Editing a helical minibinder against an NTF2 family protein

The target was a nuclear transport factor 2 family protein from Acidobacteriota.

Target sequence: MSESDNTKVVESIFANFGRGDVPGVLAALAEDVEWLIPGPSIIPYAGLRRGHEEVAQFFMALGGAVEFEQFEPREFVAQGDTIIVLGFERGRVRATEKVFDNPWAMRFQLRRRRVVSFRSYEDTAAVAAAFSPQ

Starting binder: EDEEDDEEDEEEDEEEERRILKLMKMILKMMKKMAKKMLRMMSKRGSDDPGDRKELRRAMRQYKQYYKWYLKLLESFRRRVRRRRRRRRRKR

Backbone model:
Amino acid sequence: MSESDNTKVVESIFANFGRGDVPGVLAALAEDVEWLIPGPSIIPYAGLRRGHEEVAQFFMALGGAVEFEQFEPREFVAQGDTIIVLGFERGRVRATEKVFDNPWAMRFQLRRRRVVSFRSYEDTAAVAAAFSPQ
Amino acid sequence: EDEEDDEEDEEEDEEEERRILKLMKMILKMMKKMAKKMLRMMSKRGSDDPGDRKELRRAMRQYKQYYKWYLKLLESFRRRVRRRRRRRRRKR
Repeated sequence: MSESDNTKVVESIFANFGRGDVPGVLAALAEDVEWLIPGPSIIPYAGLRRGHEEVAQFFMALGGAVEFEQFEPREFVAQGDTIIVLGFERGRVRATEKVFDNPWAMRFQLRRRRVVSFRSYEDTAAVAAAFSPQ
Repeated sequence: EDEEDDEEDEEEDEEEERRILKLMKMILKMMKKMAKKMLRMMSKRGSDDPGDRKELRRAMRQYKQYYKWYLKLLESFRRRVRRRRRRRRRKR
């Protein structure tokens, strides 16, 4: 599988996410995918998830907690079966009405046109502060 | 005429259709879990706890969201079936 093909898969994930097509995102994931969002427990969708069911639960928790005002994948870097995407997001936490700016890097590992591993690297302090009612 | 390319496309469509059906079954399972949770919450007699009512509303919103996801999968499935049927008609 070429790096260009892997990049197109990851691009489709972001496009589907952007239009709210969570099933389209799940279809690009291996059935045994590992999906990790870092952060403390005050962030309700943080943690490690495995498989389509748990990732669906992640998207449910994310949508219930945050309204995105901006979500911008910006730079795609491919090496072998790994895609790194640098980007930015601005979200409003529904429960607190606080806004966070969160630059991120997302690491995708692919096998046979499916994502087998995903991990976000981001400003968890900024996100956690927005979830604080203070 | 390249019949091998058409056969590969049909097999790929059938494989993807199977994956979509698997996801649809998974979403229906999640909806069933939510429905059971809502029924348990509604069967709590005498509970006027605001936390219980809030939890029920959250479960209802989640059920509705899973249903929307199910409808997206159904549309995707129907689109692929229509494409496969068009290819079969051209061959015949």

All structures and outcomes here were computed rather than measured, and each change in binding reflects how a structure prediction model rated that variant's interface.

Round 1 applied Arg19Glu/Tyr66Arg/Leu73Tyr to the starting binder, which served as the first reference. On the binder's first helix, Arg19 hydrogen-bonded to the backbone of target Ala27 and lay against the like-charged target Arg114. On its second helix, Tyr66 touched target Met60 and Leu73 touched target Pro23. Predicted affinity fell sharply, and the model could not place the variant reliably. Putting a charge beside the nonpolar methionine may have been costly, but the three edits could not be separated.

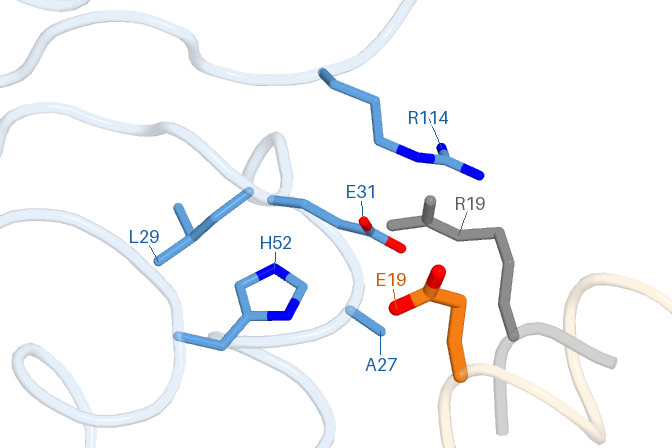
Arg19Glu overlaid on the reference pose near target Ala27, Glu31 and Arg114, with the old side chain gray, the new one orange and target residues blue. Throughout, dashed lines are the polar contacts of just the one model drawn; only those that persist from model to model count as bonds in the text.

Round 2 tried Lys22Arg/Gln62Pro/Lys72Arg. Lys22 formed a salt bridge with target Glu31, Gln62 rested on target Met60, and Lys72 on target Asp21. The variant was inferior by the score and was dropped. All three contacts survived, and Arg72 also reached target Pro23, so the contacts did not explain the loss. Proline lacks the backbone NH that a helix needs, and it may have disturbed the second helix.

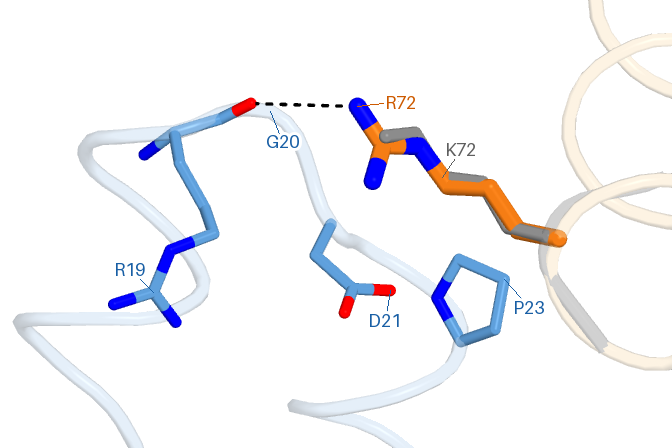
Lys72Arg beside target Gly20, Asp21 and Pro23.

In round 3 the edits were Lys22His/Lys33His/Gln62Tyr, replacing the lysines paired with target Glu31 and Glu53 and the glutamine on target Met60. By the model, this binder was less likely to bind. His22 only grazed target Glu31 and His52, and His33 had no lasting partner. Tyr62 stayed on the methionine, and binder Met30 gained target Ala56. Histidine is shorter than lysine and mostly uncharged, so it was a plausibly poor substitute in the salt bridge at position 22.

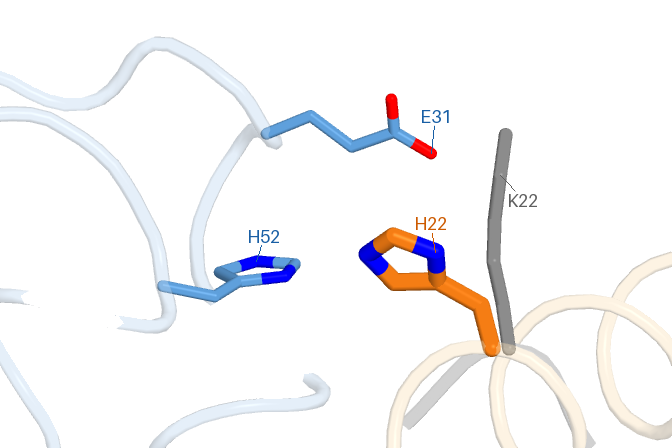
Lys22His with target Glu31 and His52.

Round 4 combined Lys33Arg/Tyr66Asn/Leu73Glu, at positions that met target Glu53, Met60 and Pro23, respectively. The set was predicted to be very harmful, and no dependable bound structure emerged. Arginine preserved the charge at 33, whereas the other two edits put polar groups against nonpolar target side chains. That mismatch on the second helix seemed the likelier cause.

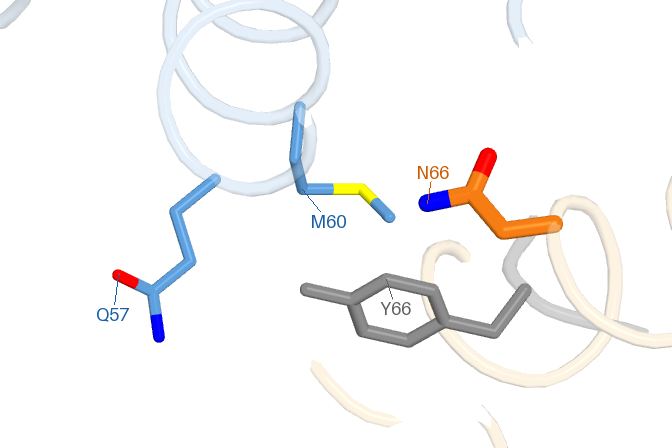
Tyr66Asn overlaid on the reference pose, near target Gln57 and Met60.

Round 5 tested Arg19Asn/Lys33Glu/Met41Lys/Arg84Tyr. Arg19 sat at target Ala27 and Arg114, Lys33 paired with target Glu53, and Met41 and Arg84 had no steady partners. Predicted affinity was essentially unchanged, and the reference stayed. Asn19 retained the backbone hydrogen bond without setting a positive charge next to the target's arginine. Glu33 turned a salt bridge into a like-charge pairing, while binder Met30 picked up target Ala56. Either the bridge at 33 was worth little, or gains elsewhere offset its loss.

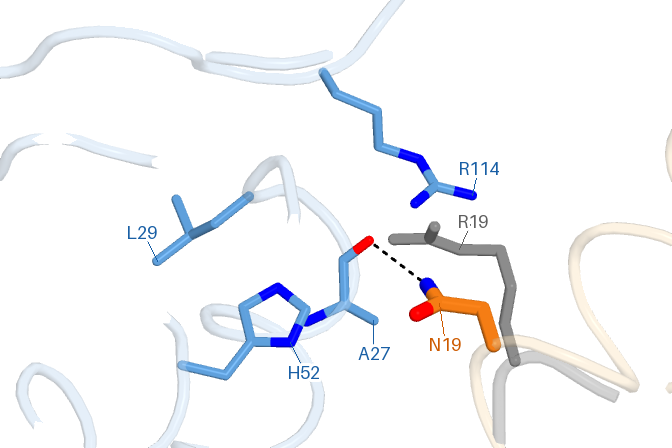
Arg19Asn among target Ala27, Leu29, His52 and Arg114.

Round 6 introduced Glu12Asn/Met26Ile/Gln62Glu. Glu12 brushed target Arg113, Met26 lay across target His52 and Glu53, and Gln62 touched target Met60. The result was expected to be a stronger binder and became the reference. Asn12 made no steady contact, Ile26 rested on target Glu53, and Glu62 remained on the methionine. Binder Lys29 now packed against target Glu53 as well as forming a salt bridge with it. The more compact isoleucine may have let this part of the helix settle, although the contacts changed little and no single edit could be credited.

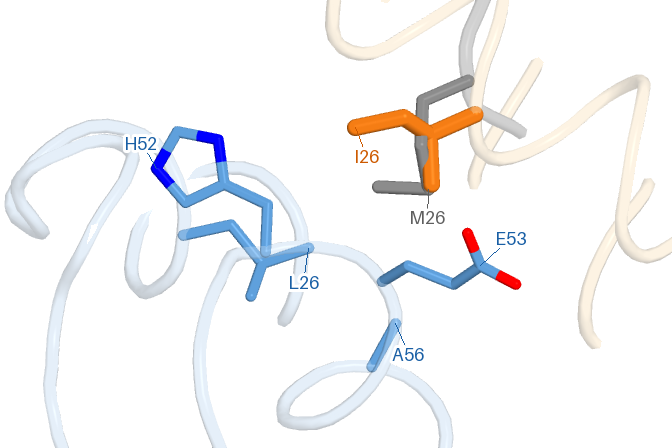
Met26Ile facing target Leu26, His52, Glu53 and Ala56.

Round 7 made Lys29Leu/Glu62Trp/Trp69Leu on the new reference. Lys29 paired with target Glu53, Glu62 touched target Met60, and Trp69 spanned target Val22, Pro23, Phe59 and Met60. The variant was far less likely to bind, by the model, which found no convincing position for it. Leucine probably could not cover the hydrophobic patch that the broad indole ring had occupied. The loss of charge at 29 and the added bulk at 62 may also have contributed.

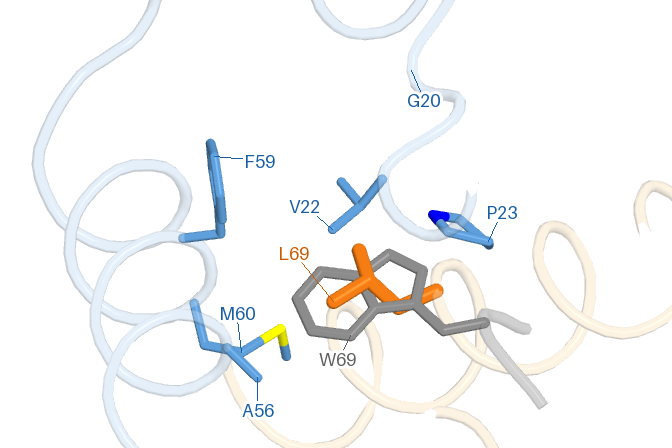
Trp69Leu at the patch formed by target Val22, Pro23, Phe59 and Met60.

Round 8 changed four positions on the first helix with Arg19Tyr/Lys22Asn/Ile26Tyr/Met30Leu. The old residues met the target at Ala27 and Arg114, at Glu31, at Glu53, and at Glu53 and Gln57, in that order. Predicted affinity fell, and the edits were discarded. Tyr19 hydrogen-bonded to the backbone of target Leu29 and Glu31 in place of Ala27, and Tyr26 bonded to target Glu31. Both rings touched target His52. Leu30 kept the methionine's partners, and binder Trp69 gained target Ala56, but Asn22 scarcely reached the glutamate. The new contacts apparently did not compensate for the lost salt bridge or for fitting two large rings into this region.

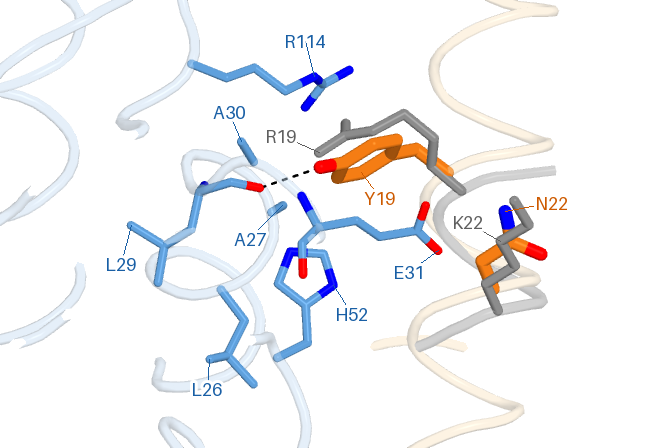
Arg19Tyr and Lys22Asn near target Ala27, Leu29, Glu31, His52 and Arg114.

For round 9 the set was Lys22Val/Lys33Tyr/Gln65Met/Trp69Ile. The lysines paired with target Glu31 and Glu53, Gln65 leaned on target Met60, and Trp69 covered the neighboring hydrophobic patch. The design was markedly inferior by the score, and its placement was too uncertain to read contacts from. As in round 7, a smaller aliphatic residue had replaced the tryptophan, suggesting that the patch needed size and shape as well as hydrophobicity. Valine also removed the charge at 22.

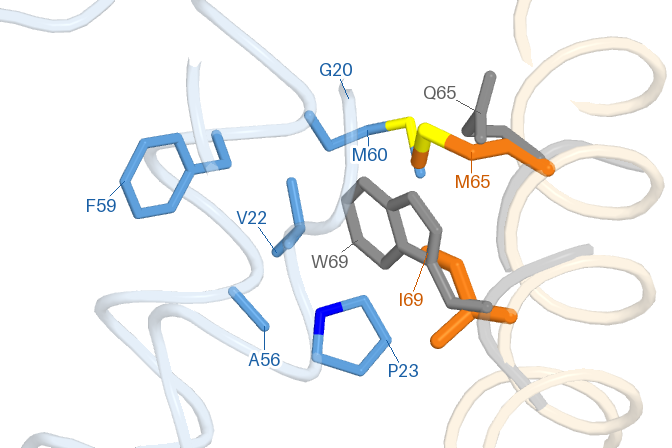
Trp69Ile and Gln65Met overlaid on the reference pose, by target Val22, Pro23, Phe59 and Met60.

Round 10 brought in Glu15Asp/Glu16Asp/Arg19Asn/Met30Leu. Glu15 had no steady partner, Glu16 formed a salt bridge with target Arg114, and Arg19 lay against that same arginine while bonding to target Ala27. Met30 touched target Glu53 and Gln57. Predicted affinity rose, and this design took over as the reference.

Both new aspartates formed salt bridges with target Arg113 and Arg114. Asn19 held the backbone hydrogen bond and rested on target Arg114, and Leu30 preserved the old contacts. Binder Asn12 now packed against and hydrogen-bonded to target Arg113, and binder Trp69 added target Ala56. The likely benefit was a short acidic stretch matched to the target's arginine pair, with no competing positive charge at 19. Arg19Asn had brought no net gain in round 5, so it may have helped only in this company.

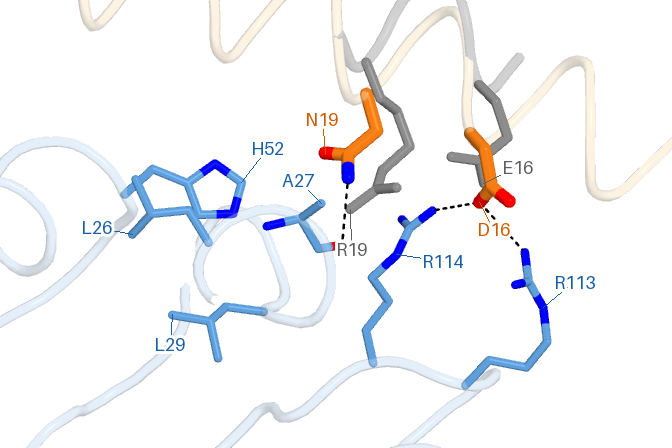
Arg19Asn and Glu16Asp near target Ala27, Arg113 and Arg114.

Round 11 examined Leu23Phe/Gln65Leu/Lys72Tyr/Leu73Tyr. Leu23 nestled among target Leu26, Ala27 and His52. Gln65 touched target Met60, and in this reference both Lys72 and Leu73 rested on target Pro23. A much weaker binder was expected, and its pose shifted. Phe23 now met target Val22, Pro23, Leu26, Ala56 and Met60, largely the patch used by binder Trp69. Leu65 stayed on the methionine, Tyr72 grazed target Gly20, and Tyr73 bonded to the backbone of target Gly20 and Val22. Binder Asn12 and Asp15 lost target Arg113, and binder Asp16 came close to the like-charged target Asp21. The larger rings probably forced an arrangement that gave up the favorable charge pairing.

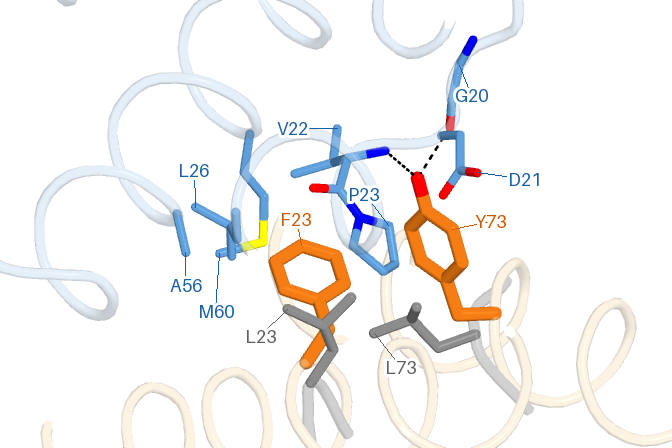
Leu23Phe and Leu73Tyr near target Val22, Pro23, Leu26 and Met60, with the old binder overlaid on the new pose.

Round 12 consisted of Glu8Gln/Asn12Asp/Lys33Glu/Lys68Arg. Asn12 hydrogen-bonded to target Arg113 and Lys33 paired with target Glu53, while the other two had no regular target contact. The edits were predicted to be harmless but offered no gain, so none was kept. Asp12 exchanged the hydrogen bond for a salt bridge with the same arginine. Glu33 again sat near the target's glutamate without a net penalty, which suggested that this position was permissive.

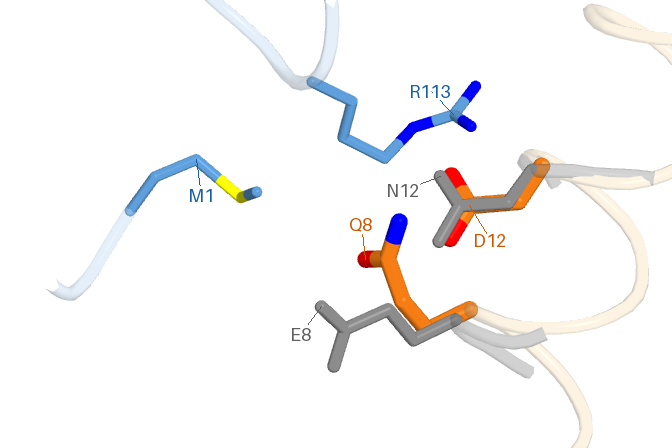
Asn12Asp and Glu8Gln with target Met1 and Arg113.

Round 13 applied Asn19Leu/Lys22Arg/Leu30Val/Lys33His. Asn19 bonded to the backbone of target Ala27 and touched target Arg114, the lysines paired with target Glu31 and Glu53, and Leu30 lay on target Glu53 and Gln57. This variant was inferior to the reference by the score. Leu19 kept both neighbors but could not make the hydrogen bond. Arg22 retained its salt bridge, the shorter Val30 lost target Gln57, and His33 had no steady partner. Binder Asp15 also lost both target arginines, and binder Lys29 no longer packed against target Glu53. Several small losses seemed to have loosened the first helix.

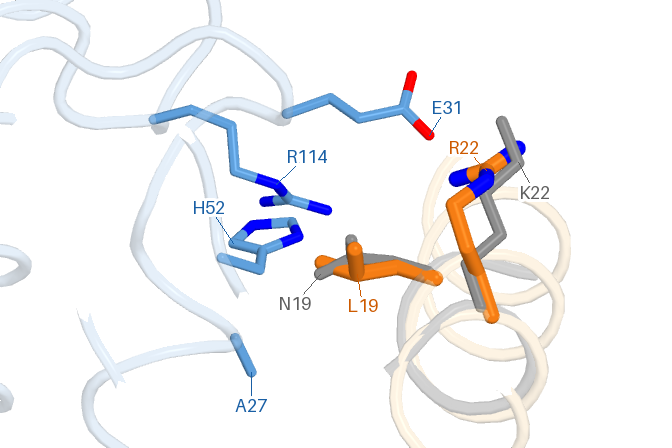
Asn19Leu and Lys22Arg by target Ala27, Glu31, His52 and Arg114.

In round 14, Asn12Trp/Leu23Gln/Lys29Phe altered the residues that met target Arg113, the target's Leu26, Ala27 and His52 cluster, and target Glu53. Predicted affinity dropped steeply. Trp12 found no stable contact, Gln23 kept only target Leu26, and Phe29 touched the glutamate without being able to form a salt bridge. Binder Asp15 and Asp16 both lost target Arg113, and binder Asn19 lost its backbone hydrogen bond. Each edit plausibly mismatched its site, with a polar group on a largely nonpolar surface and aromatic rings facing charges.

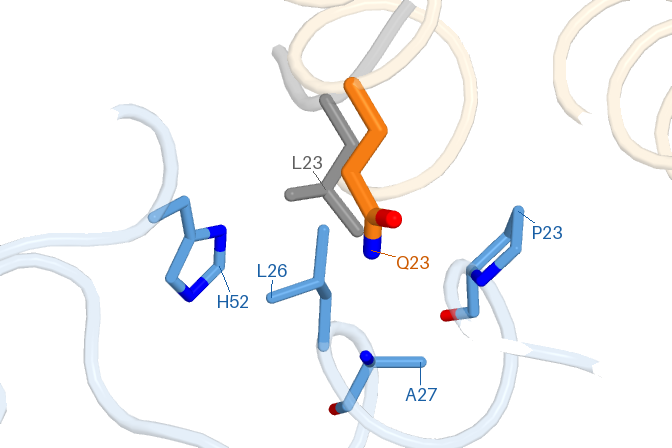
Leu23Gln among target Pro23, Leu26, Ala27 and His52.

Round 15 tried Glu14Leu/Lys33Glu/Lys64Asn. Of the old residues, only Lys33 had a steady contact, its salt bridge with target Glu53. By the model, the variant was about as likely to bind as the reference, which was retained. Leu14 and Asn64 stayed clear of the target, and Glu33 lay near the like-charged glutamate. With no other interface edit to mask it, this was the clearest sign that the bridge at 33 was dispensable, perhaps because binder Lys29 already served the same glutamate.

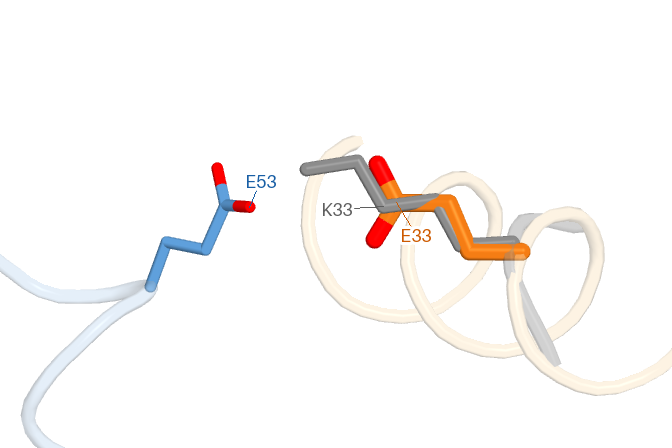
Lys33Glu next to target Glu53.

Round 16 used Asn12Asp/Ile27Thr/Glu62Gln/Tyr66Arg. Asn12 bonded to target Arg113, Ile27 lightly touched target Leu26 and Ala56, and Glu62 and Tyr66 lay on target Met60. The combination was predicted to be severely harmful and yielded no trustworthy complex. Asp12 had been tolerated in round 12 and Gln62 was the starting residue, so suspicion fell on the other two edits. Tyr66 had also been replaced in rounds 1 and 4, with equally large losses, though a more polar residue at 27 could have weakened the packing too.

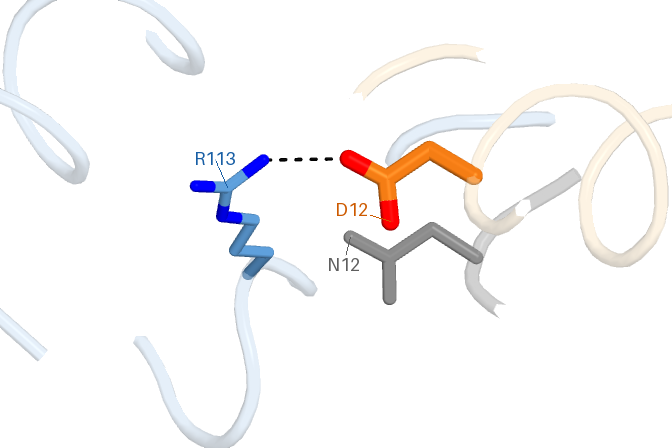
Asn12Asp beside target Arg113.

Round 17 tested Ile20Leu/Leu73Phe/Arg83Leu. Leu73 rested on target Pro23, and the other two lacked steady target contacts. Predicted affinity held level, and the reference did not change. Leu20 just brushed target Ala27, Leu83 stayed out of contact, and Phe73 kept the proline while adding target Leu26. An aromatic ring therefore appeared to fit at 73. The losses in the rounds containing Tyr73 may have come from its hydroxyl or from the accompanying edits.

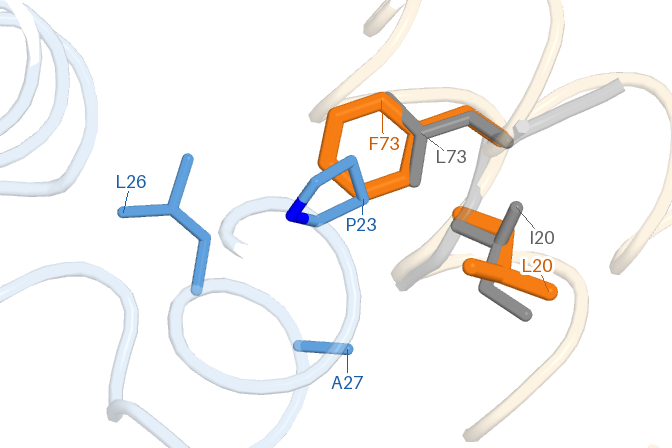
Leu73Phe and Ile20Leu near target Pro23, Leu26 and Ala27.

The best design overall was the one from round 10, carrying Glu12Asn/Glu15Asp/Glu16Asp/Arg19Asn/Met26Ile/Met30Leu/Gln62Glu. It was expected to bind more strongly than the starting design, and its interface was modelled with confidence.

Final binder: EDEEDDEEDEENDEDDERNILKLMKIILKLMKKMAKKMLRMMSKRGSDDPGDRKELRRAMREYKQYYKWYLKLLESFRRRVRRRRRRRRRKR

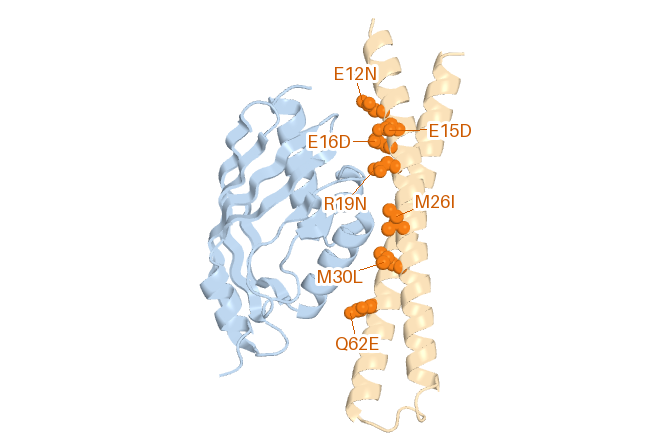
The whole final complex, with the target pale blue, the binder pale orange and the side chains that differ from the start shown as orange spheres.

The predictions favored a binder that covered the target's hydrophobic surface and matched the charges beside it, although edits always came in groups and the role of any one residue remained an inference. On the binder's second helix, they favored Trp69 over target Val22, Pro23, Ala56, Phe59 and Met60, Tyr66 on target Met60, and leucine or phenylalanine at 73 on target Pro23. Glu62 and Gln65 completed the contact with the methionine. On the first helix, they favored leucine at 23 against target Leu26, Ala27 and His52, with the medium-sized nonpolar Ile26 and Leu30 along target His52, Glu53 and Gln57.

Among the polar contacts, the predictions favored aspartates at binder positions 15 and 16, and asparagine or aspartate at 12, facing the target's Arg113 and Arg114 loop. They also favored a neutral hydrogen bond donor such as Asn19 for the backbone of target Ala27, and lysines at 22 and 29 for target Glu31 and Glu53. The charge at 33 mattered little, as did the tested positions away from the interface. The changes to avoid, on this evidence, were shrinking Trp69, putting a small polar or charged residue at 66, placing a bulkier or polar residue at 23, removing the lysines at 22 or 29, and introducing proline into a binding helix.